A nanobody against a plant glutaredoxin domain

A histidine stood on the helical face of the target, a glutaredoxin domain-containing protein from Pentapetalae, with small polar and aliphatic side chains around it. The binder set against this face was a nanobody. Every structure here was computed, and each effect reflects a prediction of interface quality rather than a measurement.

The target sequence: MDTLRPLVDEKPVVIFSKNSTDPVSHSMKHLFISYGANPIVYELNELSNRQEVENALGTMGHVPSVPAIFIGGNFIGGANDVISLQVRGELAQRLIDARAIWVWNGDR

The starting nanobody, numbered sequentially along the chain rather than by an antibody scheme: QVQLQESGGGLVQPGGSLRLSCAASGSSISGYIVGWYRQPPGKQREWVATILESGAPFYADSVKGRFAISRDNAKNTVYLQMNDLKPEDTAVYYCNALGVDDLSWGQGTQVTVSS

A model of the two together, with the target as the first chain:
């Protein structure tokens, strides 16, 4: 996690992708944009510390694959995990809590 | 599990139009994010367009303004309307569907744009 911390804290939504042509990562980026978020995408094939990042992602408790997605500095999982949140109606609140999007709720 | 079959490809002159279909079976497409991808001869597969389950569309810069993706959940089908076709659009076009527990690909349909 120490290796990942600077990367996952840079923006409220962070996506690690295999490369620029990965279809699943494109779908995830567009999903977040549709909520008004501005995801940052790190392409593993272009990182100078690729092996360290891949090793850190691998220690996140499961067999992690790309895309690997963080919201508010917290590991959400892969594309399946993000889509599950969306289907349950929970994704918007995660993005609000991470300050990735803004909603006027009134201050009362 | 969803199964996908593309159709609507063919030979067309530059400036012409085609409509591709991505027909789903086995389950409803309504919960899926659907994308169109293409593989030009001798090149890597590249992203063309995406339609979210909400209906929100996204396009690669190279096709913006010429292509339109849409979904018809009642017909269990996603469409790619391709207008003002150019020789550079020549490729095998594939659709995919990404859901909670699966990712499915169609088998592809050939689009050839030549004078």
């Amino acid at each position: 996690m120490d290796t990942l911390r600077p990367l996952v804290d840079e923006k409220p939504v962070v996506i690690f992708s295999k490369n620029s042509t990965d279809p699943v990562s494109h779908s995830m980026k567009h999903l977040f944009i549709s909520y008004g978020a501005n995801p940052i995408v790190y392409e593993l094939n272009e990182l100078s510390n690729r092996q360290e990042v891949e090793n850190a992602l691998g220690t996140m408790g499961h067999v992690p694959s790309v895309p690997a997605i963080f919201i508010g500095g917290n590991f959400i999982g892969g594309a399946n995990d993000v889509i599950s949140l969306q289907v349950r109606g929970e994704l918007a609140q995660r993005l609000i809590d991470a300050r990735a999007i803004w909603v006027w709720n009134g201050d009362r | 599990q969803v199964q996908l079959q593309e159709s609507g490809g063919g030979l067309v002159q530059p400036g012409g139009s085609l409509r591709l279909s991505c027909a789903a079976s086995g389950s409803s497409i309504s919960g899926y994010i659907v994308g169109w991808y293409r593989q030009p001869p001798g090149k890597q597969r590249e992203w063309v367009a995406t339609i979210l389950e909400s209906g929100a569309p996204f396009y690669a810069d190279s096709v913006k303004g010429r292509f339109a993706i849409s979904r018809d959940n009642a017909k269990n089908t996603v469409y790619l309307q391709m207008n003002d076709l150019k020789p550079e659009d020549t490729a095998v076009y594939y659709c995919n569907a990404l859901g909670v527990d699966d990712l499915s690909w169609g088998q592809g349909t050939q689009v050839t744009v030549s004078s």

In the starting model, that histidine, target H30, lay against binder W47 and F58. Framework residues Y37 and W105 met target P23, while CDR3 reached target N80 and I83. Each candidate was made from the best design so far, the template, and compared with it.

The first candidate carried I33T in CDR1 and was predicted to bind more weakly. Binder I33 had only grazed target S27 and M28, yet with threonine the model could not place the nanobody reliably. Such light contacts hardly explained the loss, and the template stayed.

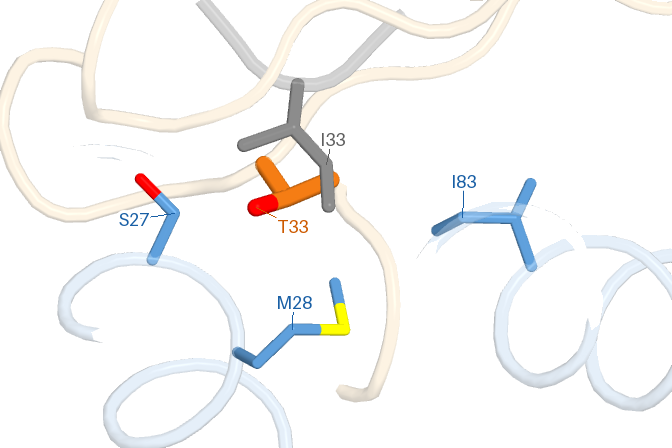
I33T near target S27, M28 and I83, with the old side chain gray, the new one orange and target residues blue. Dashes in these pictures mark polar contacts in a single prediction; the text follows the consensus of the predictions, so the two can differ.

With E53D and A56G in CDR2, predicted binding moved sharply upward. Binder E53 gave up its hydrogen bond to target Q86, and neither new residue held a steady contact. Elsewhere, binder I33 settled against target S27 and L31, and binder T50 against target H30. A shorter side chain and a more flexible backbone may have let the loop seat better, though neither could be credited alone. This became the template.

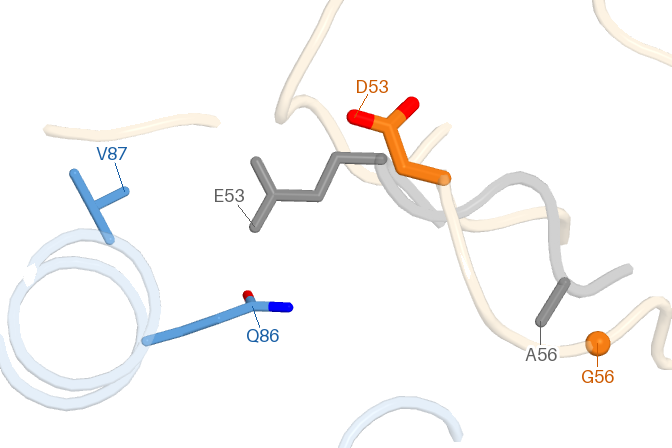
E53D and A56G with target Q86 and V87.

For the candidate combining L52D, G56S, L98E and D101Y, modelled binding deteriorated badly. No dependable pose remained. Binder L52 and L98 had rested on target L31 and I83, and D101 had hydrogen-bonded to target N80. Putting carboxylates against those two hydrocarbon side chains was a plausible cause, and the set was dropped.

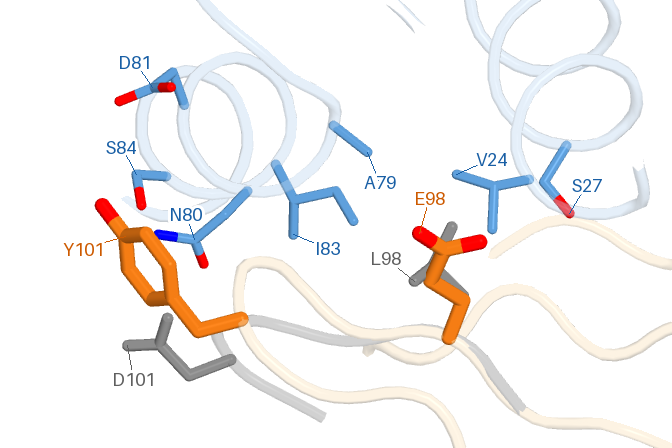
L98E and D101Y laid onto the earlier pose, near target V24, N80 and I83.

L103F in CDR3 was predicted to leave the binder better able to hold the target. The leucine had just brushed target V24, whereas the ring lay against both P23 and V24, and binder L98 now reached V24 too. The broader side chain apparently filled out a nonpolar patch, and it was carried forward.

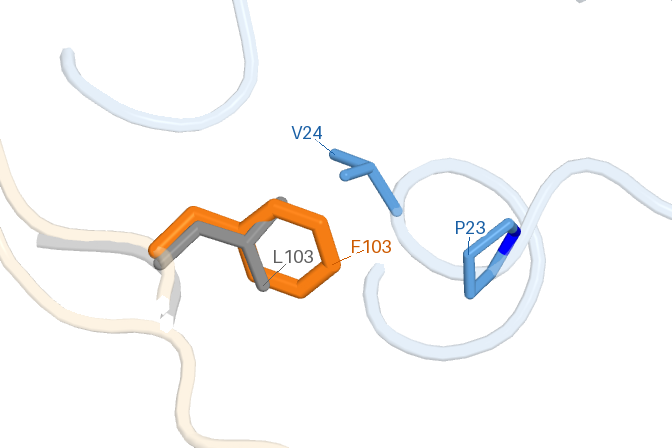
L103F beside target P23 and V24.

There was reason to expect that L52I with L98A made binding much weaker. The model lost its clear docking arrangement. Alanine would be too short to bridge target V24 and I83 as binder L98 had, while isoleucine changed the shape facing target L31. Either could have mattered, and neither was kept.

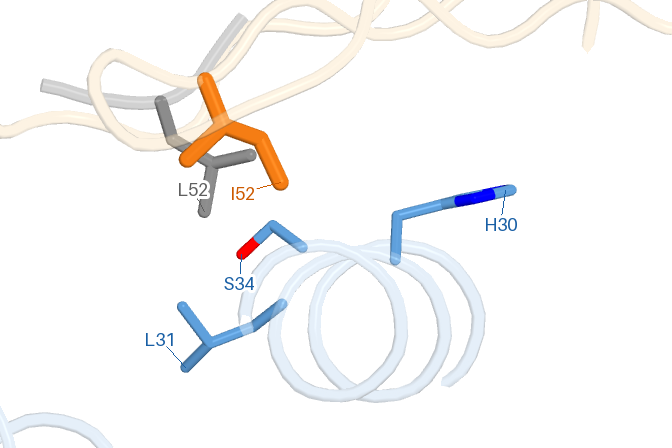
L52I near target H30, L31 and S34.

All told, the T50Y and G99S candidate was predicted to bind far more weakly. It had no trustworthy pose and was set aside. Binder T50 had both touched and hydrogen-bonded to target H30, where a tyrosine might not fit. Serine also added bulk where binder G99 had skimmed target I83.

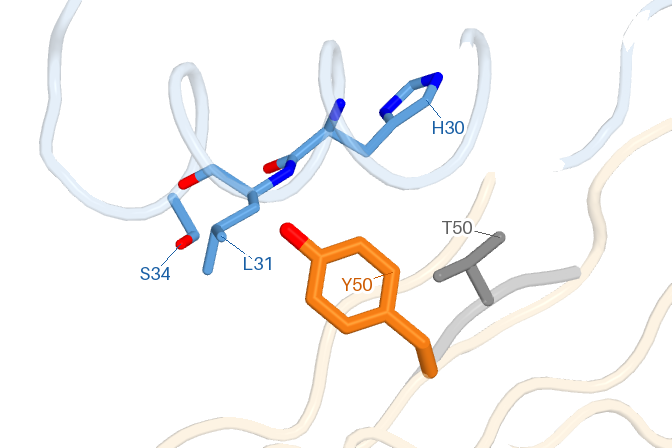
T50Y near target H30, L31 and S34.

I33F with D101L sent predicted binding steeply downward. Binder I33 had fitted against target S27 and L31, and D101 had hydrogen-bonded to target N80. The ring may have crowded the helix, and leucine had no polar side-chain group to offer. With the placement uncertain, the template stood.

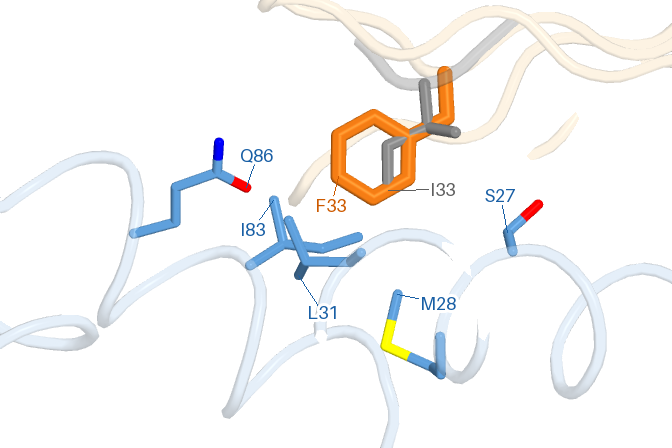
I33F among target S27, M28, L31, I83 and Q86.

For G31N, I33H, L98N and D101S together, computed binding fell off severely. No convincing complex emerged. Polar groups replaced binder I33 and L98, which had covered target S27, L31, V24 and I83, and the cost of burying them was a likely factor. The other two substitutions, near target I83 and N80, could not be judged separately. All were discarded.

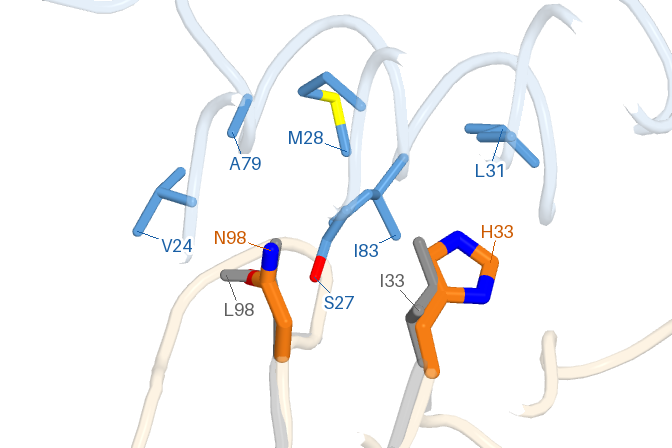
L98N and I33H laid onto the earlier pose, near target V24, S27, L31 and I83.

V100P in CDR3 was expected to leave the nanobody a better binder. Valine had contacted target I83, and proline added S84. The backbone of binder G99 gained a hydrogen bond to target N80, and binder L98 reached target A79, although binder D101 lost its bond to N80 and F103 its contact with target P23. Proline restricts the backbone and perhaps held the loop in a favorable shape. This became the template.

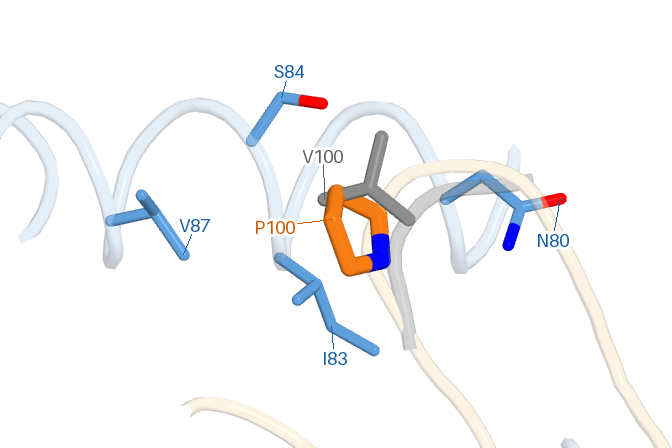
V100P beside target N80, I83, S84 and V87.

The predictions suggested that L52I, F58T, G99S and D101G made binding much weaker. The pose became unreliable. Threonine could scarcely replace the ring of binder F58 across target H30, I33 and S34, and the CDR3 substitutions may have disturbed the backbone bond from G99 to target N80. Blame could not be apportioned, and the template remained.

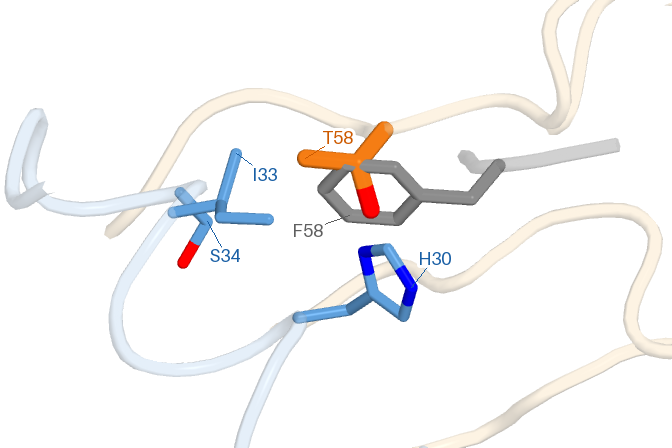
F58T facing target H30, I33 and S34.

The reversion F103L was, on balance, predicted to bind more weakly. Leucine again only grazed target V24, and binder L98 lost its contact there too. That supported the idea that the ring consolidated this patch, so phenylalanine stayed.

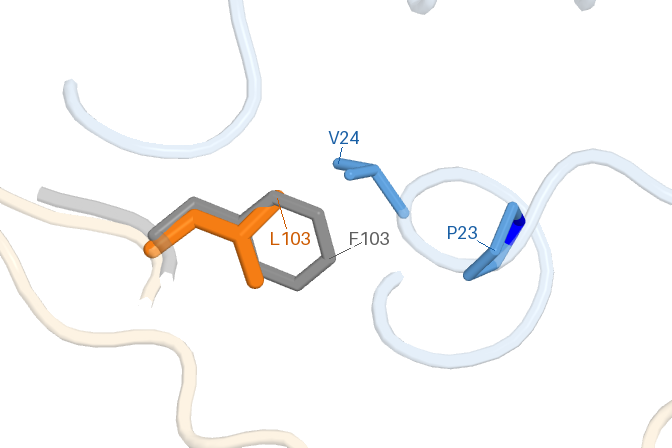
F103L beside target P23 and V24.

With D53E, G56V, P100I and F103D, modelled binding dropped a long way. The nanobody shifted on the target: binder I100 now lay on target H30 and I33 instead of I83 and S84, while E53 hydrogen-bonded to target S27 and H30. Binder V56 brushed target V24, D103 found no steady partner, and T50 left target H30. The new contacts evidently did not repay those lost, and the candidate was dropped.

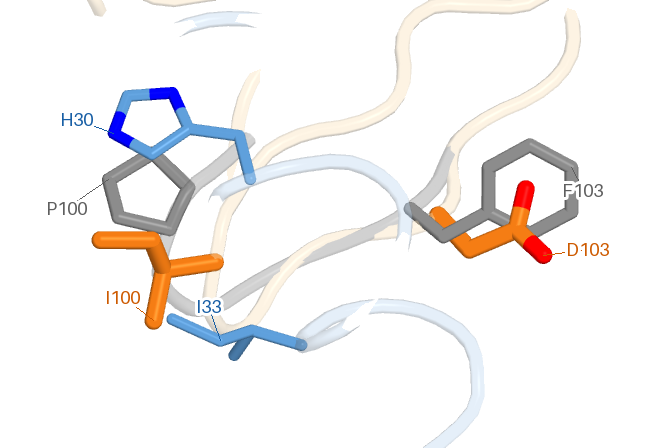
P100I and F103D, with the old binder laid onto the new pose, and target H30 and I33.

For I33V, P100H, D102Q and F103Y, predicted binding worsened greatly. The model offered no firm placement. Valine shortened a side chain that by then touched target S27, L31 and I83, histidine removed the proline at target I83 and S84, and tyrosine brought a hydroxyl toward target V24. Binder D102 had made only a glancing contact with target N80. No single cause stood out, and none was retained.

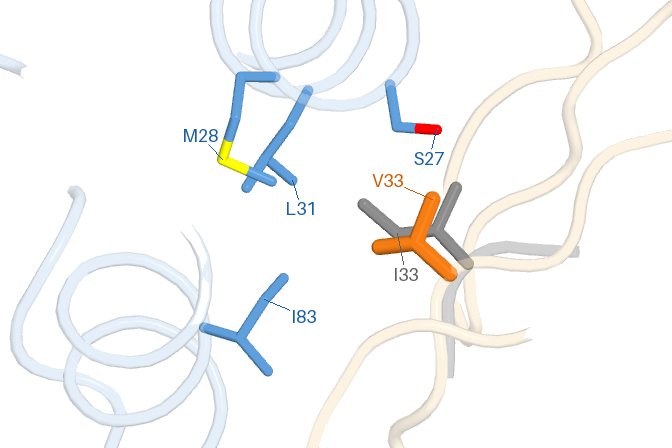
I33V among target S27, M28, L31 and I83.

I33A alone was predicted to leave the binder far less able to engage the target. The pose could no longer be defined. A methyl group presumably could not span target S27, L31 and I83, which, together with the threonine result, argued for a full-sized nonpolar side chain. Isoleucine stayed.

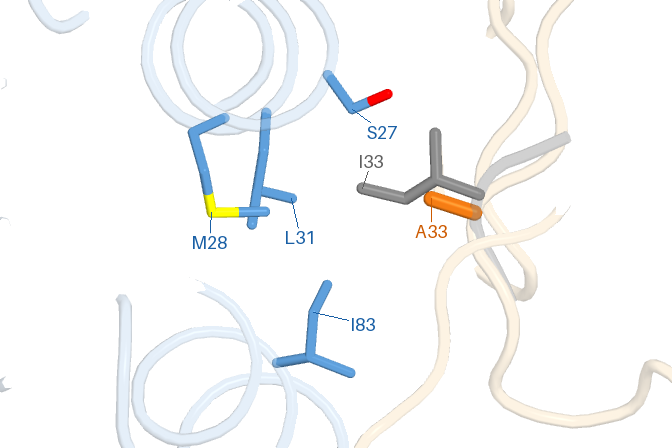
I33A among target S27, M28, L31 and I83.

F58K in CDR2 was expected to make binding much weaker. It too left no secure pose. The flat ring had covered target H30, I33 and S34, and a flexible, charged lysine was probably a poor cover for that partly nonpolar surface. Phenylalanine was kept.

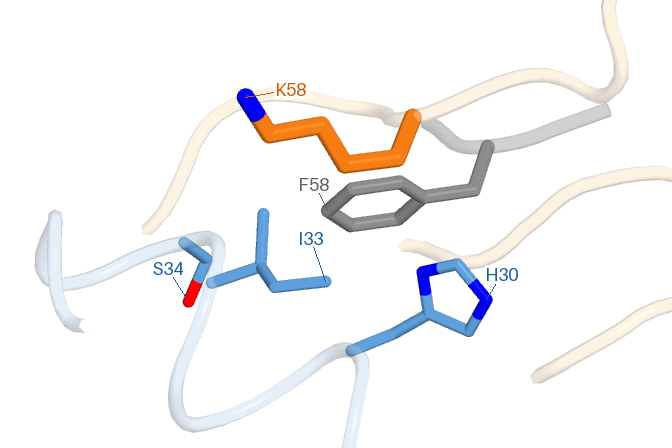
F58K facing target H30, I33 and S34.

Overall, the P100N candidate bound far more weakly in the prediction. Asparagine still touched target I83 but not S84. Binder G99 lost its bond to target N80, binder I33 left target I83, and binder L98 left target V24. These scattered losses suggested that proline organized its neighbors, and it remained.

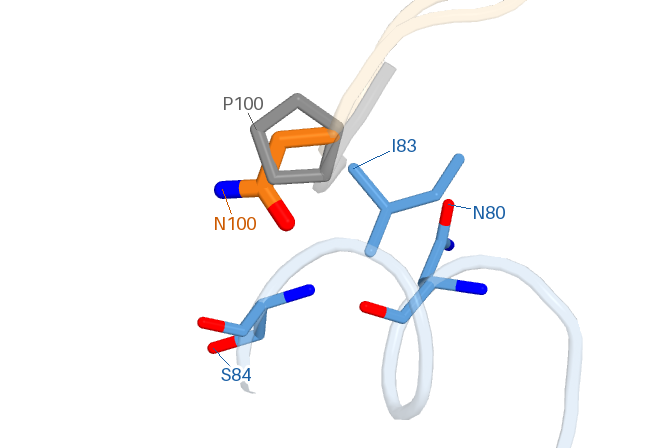
P100N beside target N80, I83 and S84.

G31L, L52V, D53T and D101A together moved predicted binding upward. Binder L31 reached target V87, where glycine had only skirted I83. Binder V52 kept contact with target L31 and added H30, and T53 hydrogen-bonded to target Q86, where aspartate had lacked a steady partner. Binder A101, like D101, hardly met target N80, while Y37 lost its bond to the backbone of target P23. Wider coverage plausibly explained the gain, though no substitution was isolated. All four entered the template.

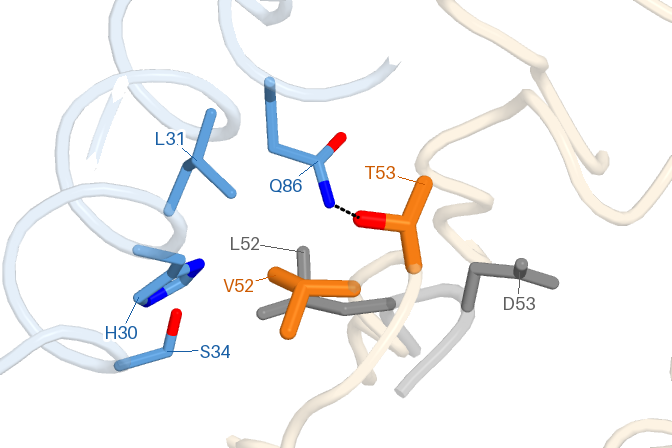
L52V and D53T with target H30, L31, S34 and Q86.

For L31P in CDR1, computed binding was about unchanged. Proline only brushed target I83 and V87, where leucine had rested on V87, suggesting that this contact contributed little. The template kept leucine.

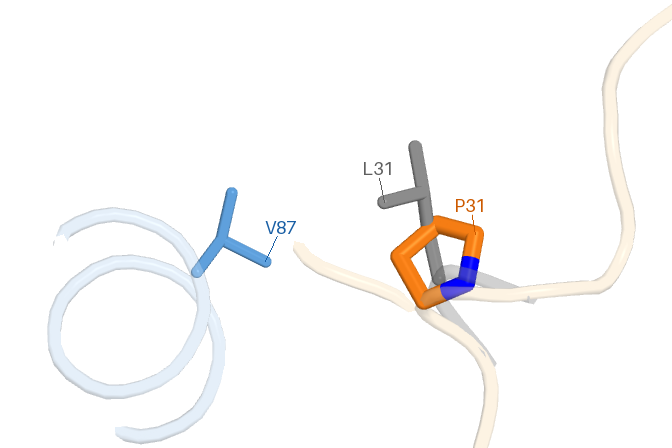
L31P near target V87.

The best design was therefore the candidate that introduced G31L, L52V, D53T and D101A, on top of A56G, V100P and L103F. It had a confidently modelled interface and was predicted to bind far better than the start.

Its sequence: QVQLQESGGGLVQPGGSLRLSCAASGSSISLYIVGWYRQPPGKQREWVATIVTSGGPFYADSVKGRFAISRDNAKNTVYLQMNDLKPEDTAVYYCNALGPADFSWGQGTQVTVSS

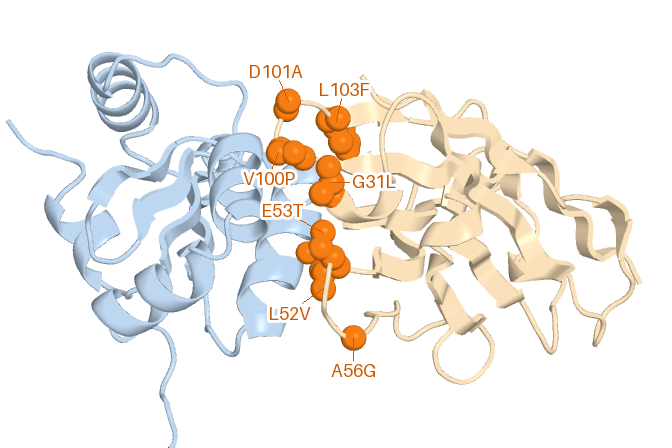
The final complex, with the target pale blue, the binder pale orange and side chains that differ from the start as orange spheres.

The predictions favored close, largely nonpolar coverage of this helical face. Single substitutions made the clearest case for four binder positions: isoleucine at 33 against target S27, L31 and I83; phenylalanine at 58 over target H30, I33 and S34; proline at 100 on target I83 and S84; and phenylalanine at 103 on target V24. Less directly, they favored leucine at 98 across target V24, A79 and I83, compact T50 and V52 beside target H30, and hydrogen bonds from T53 to target Q86 and from the CDR3 backbone to target N80. Framework Y37, W47 and W105 covered target P23, H26 and H30 but were never varied, and position 31 accepted leucine or proline. The predictions disfavored shrinking binder I33 or F103, a charge at 58 and asparagine at 100, and, more tentatively, polar side chains at 98 or bulk at 50.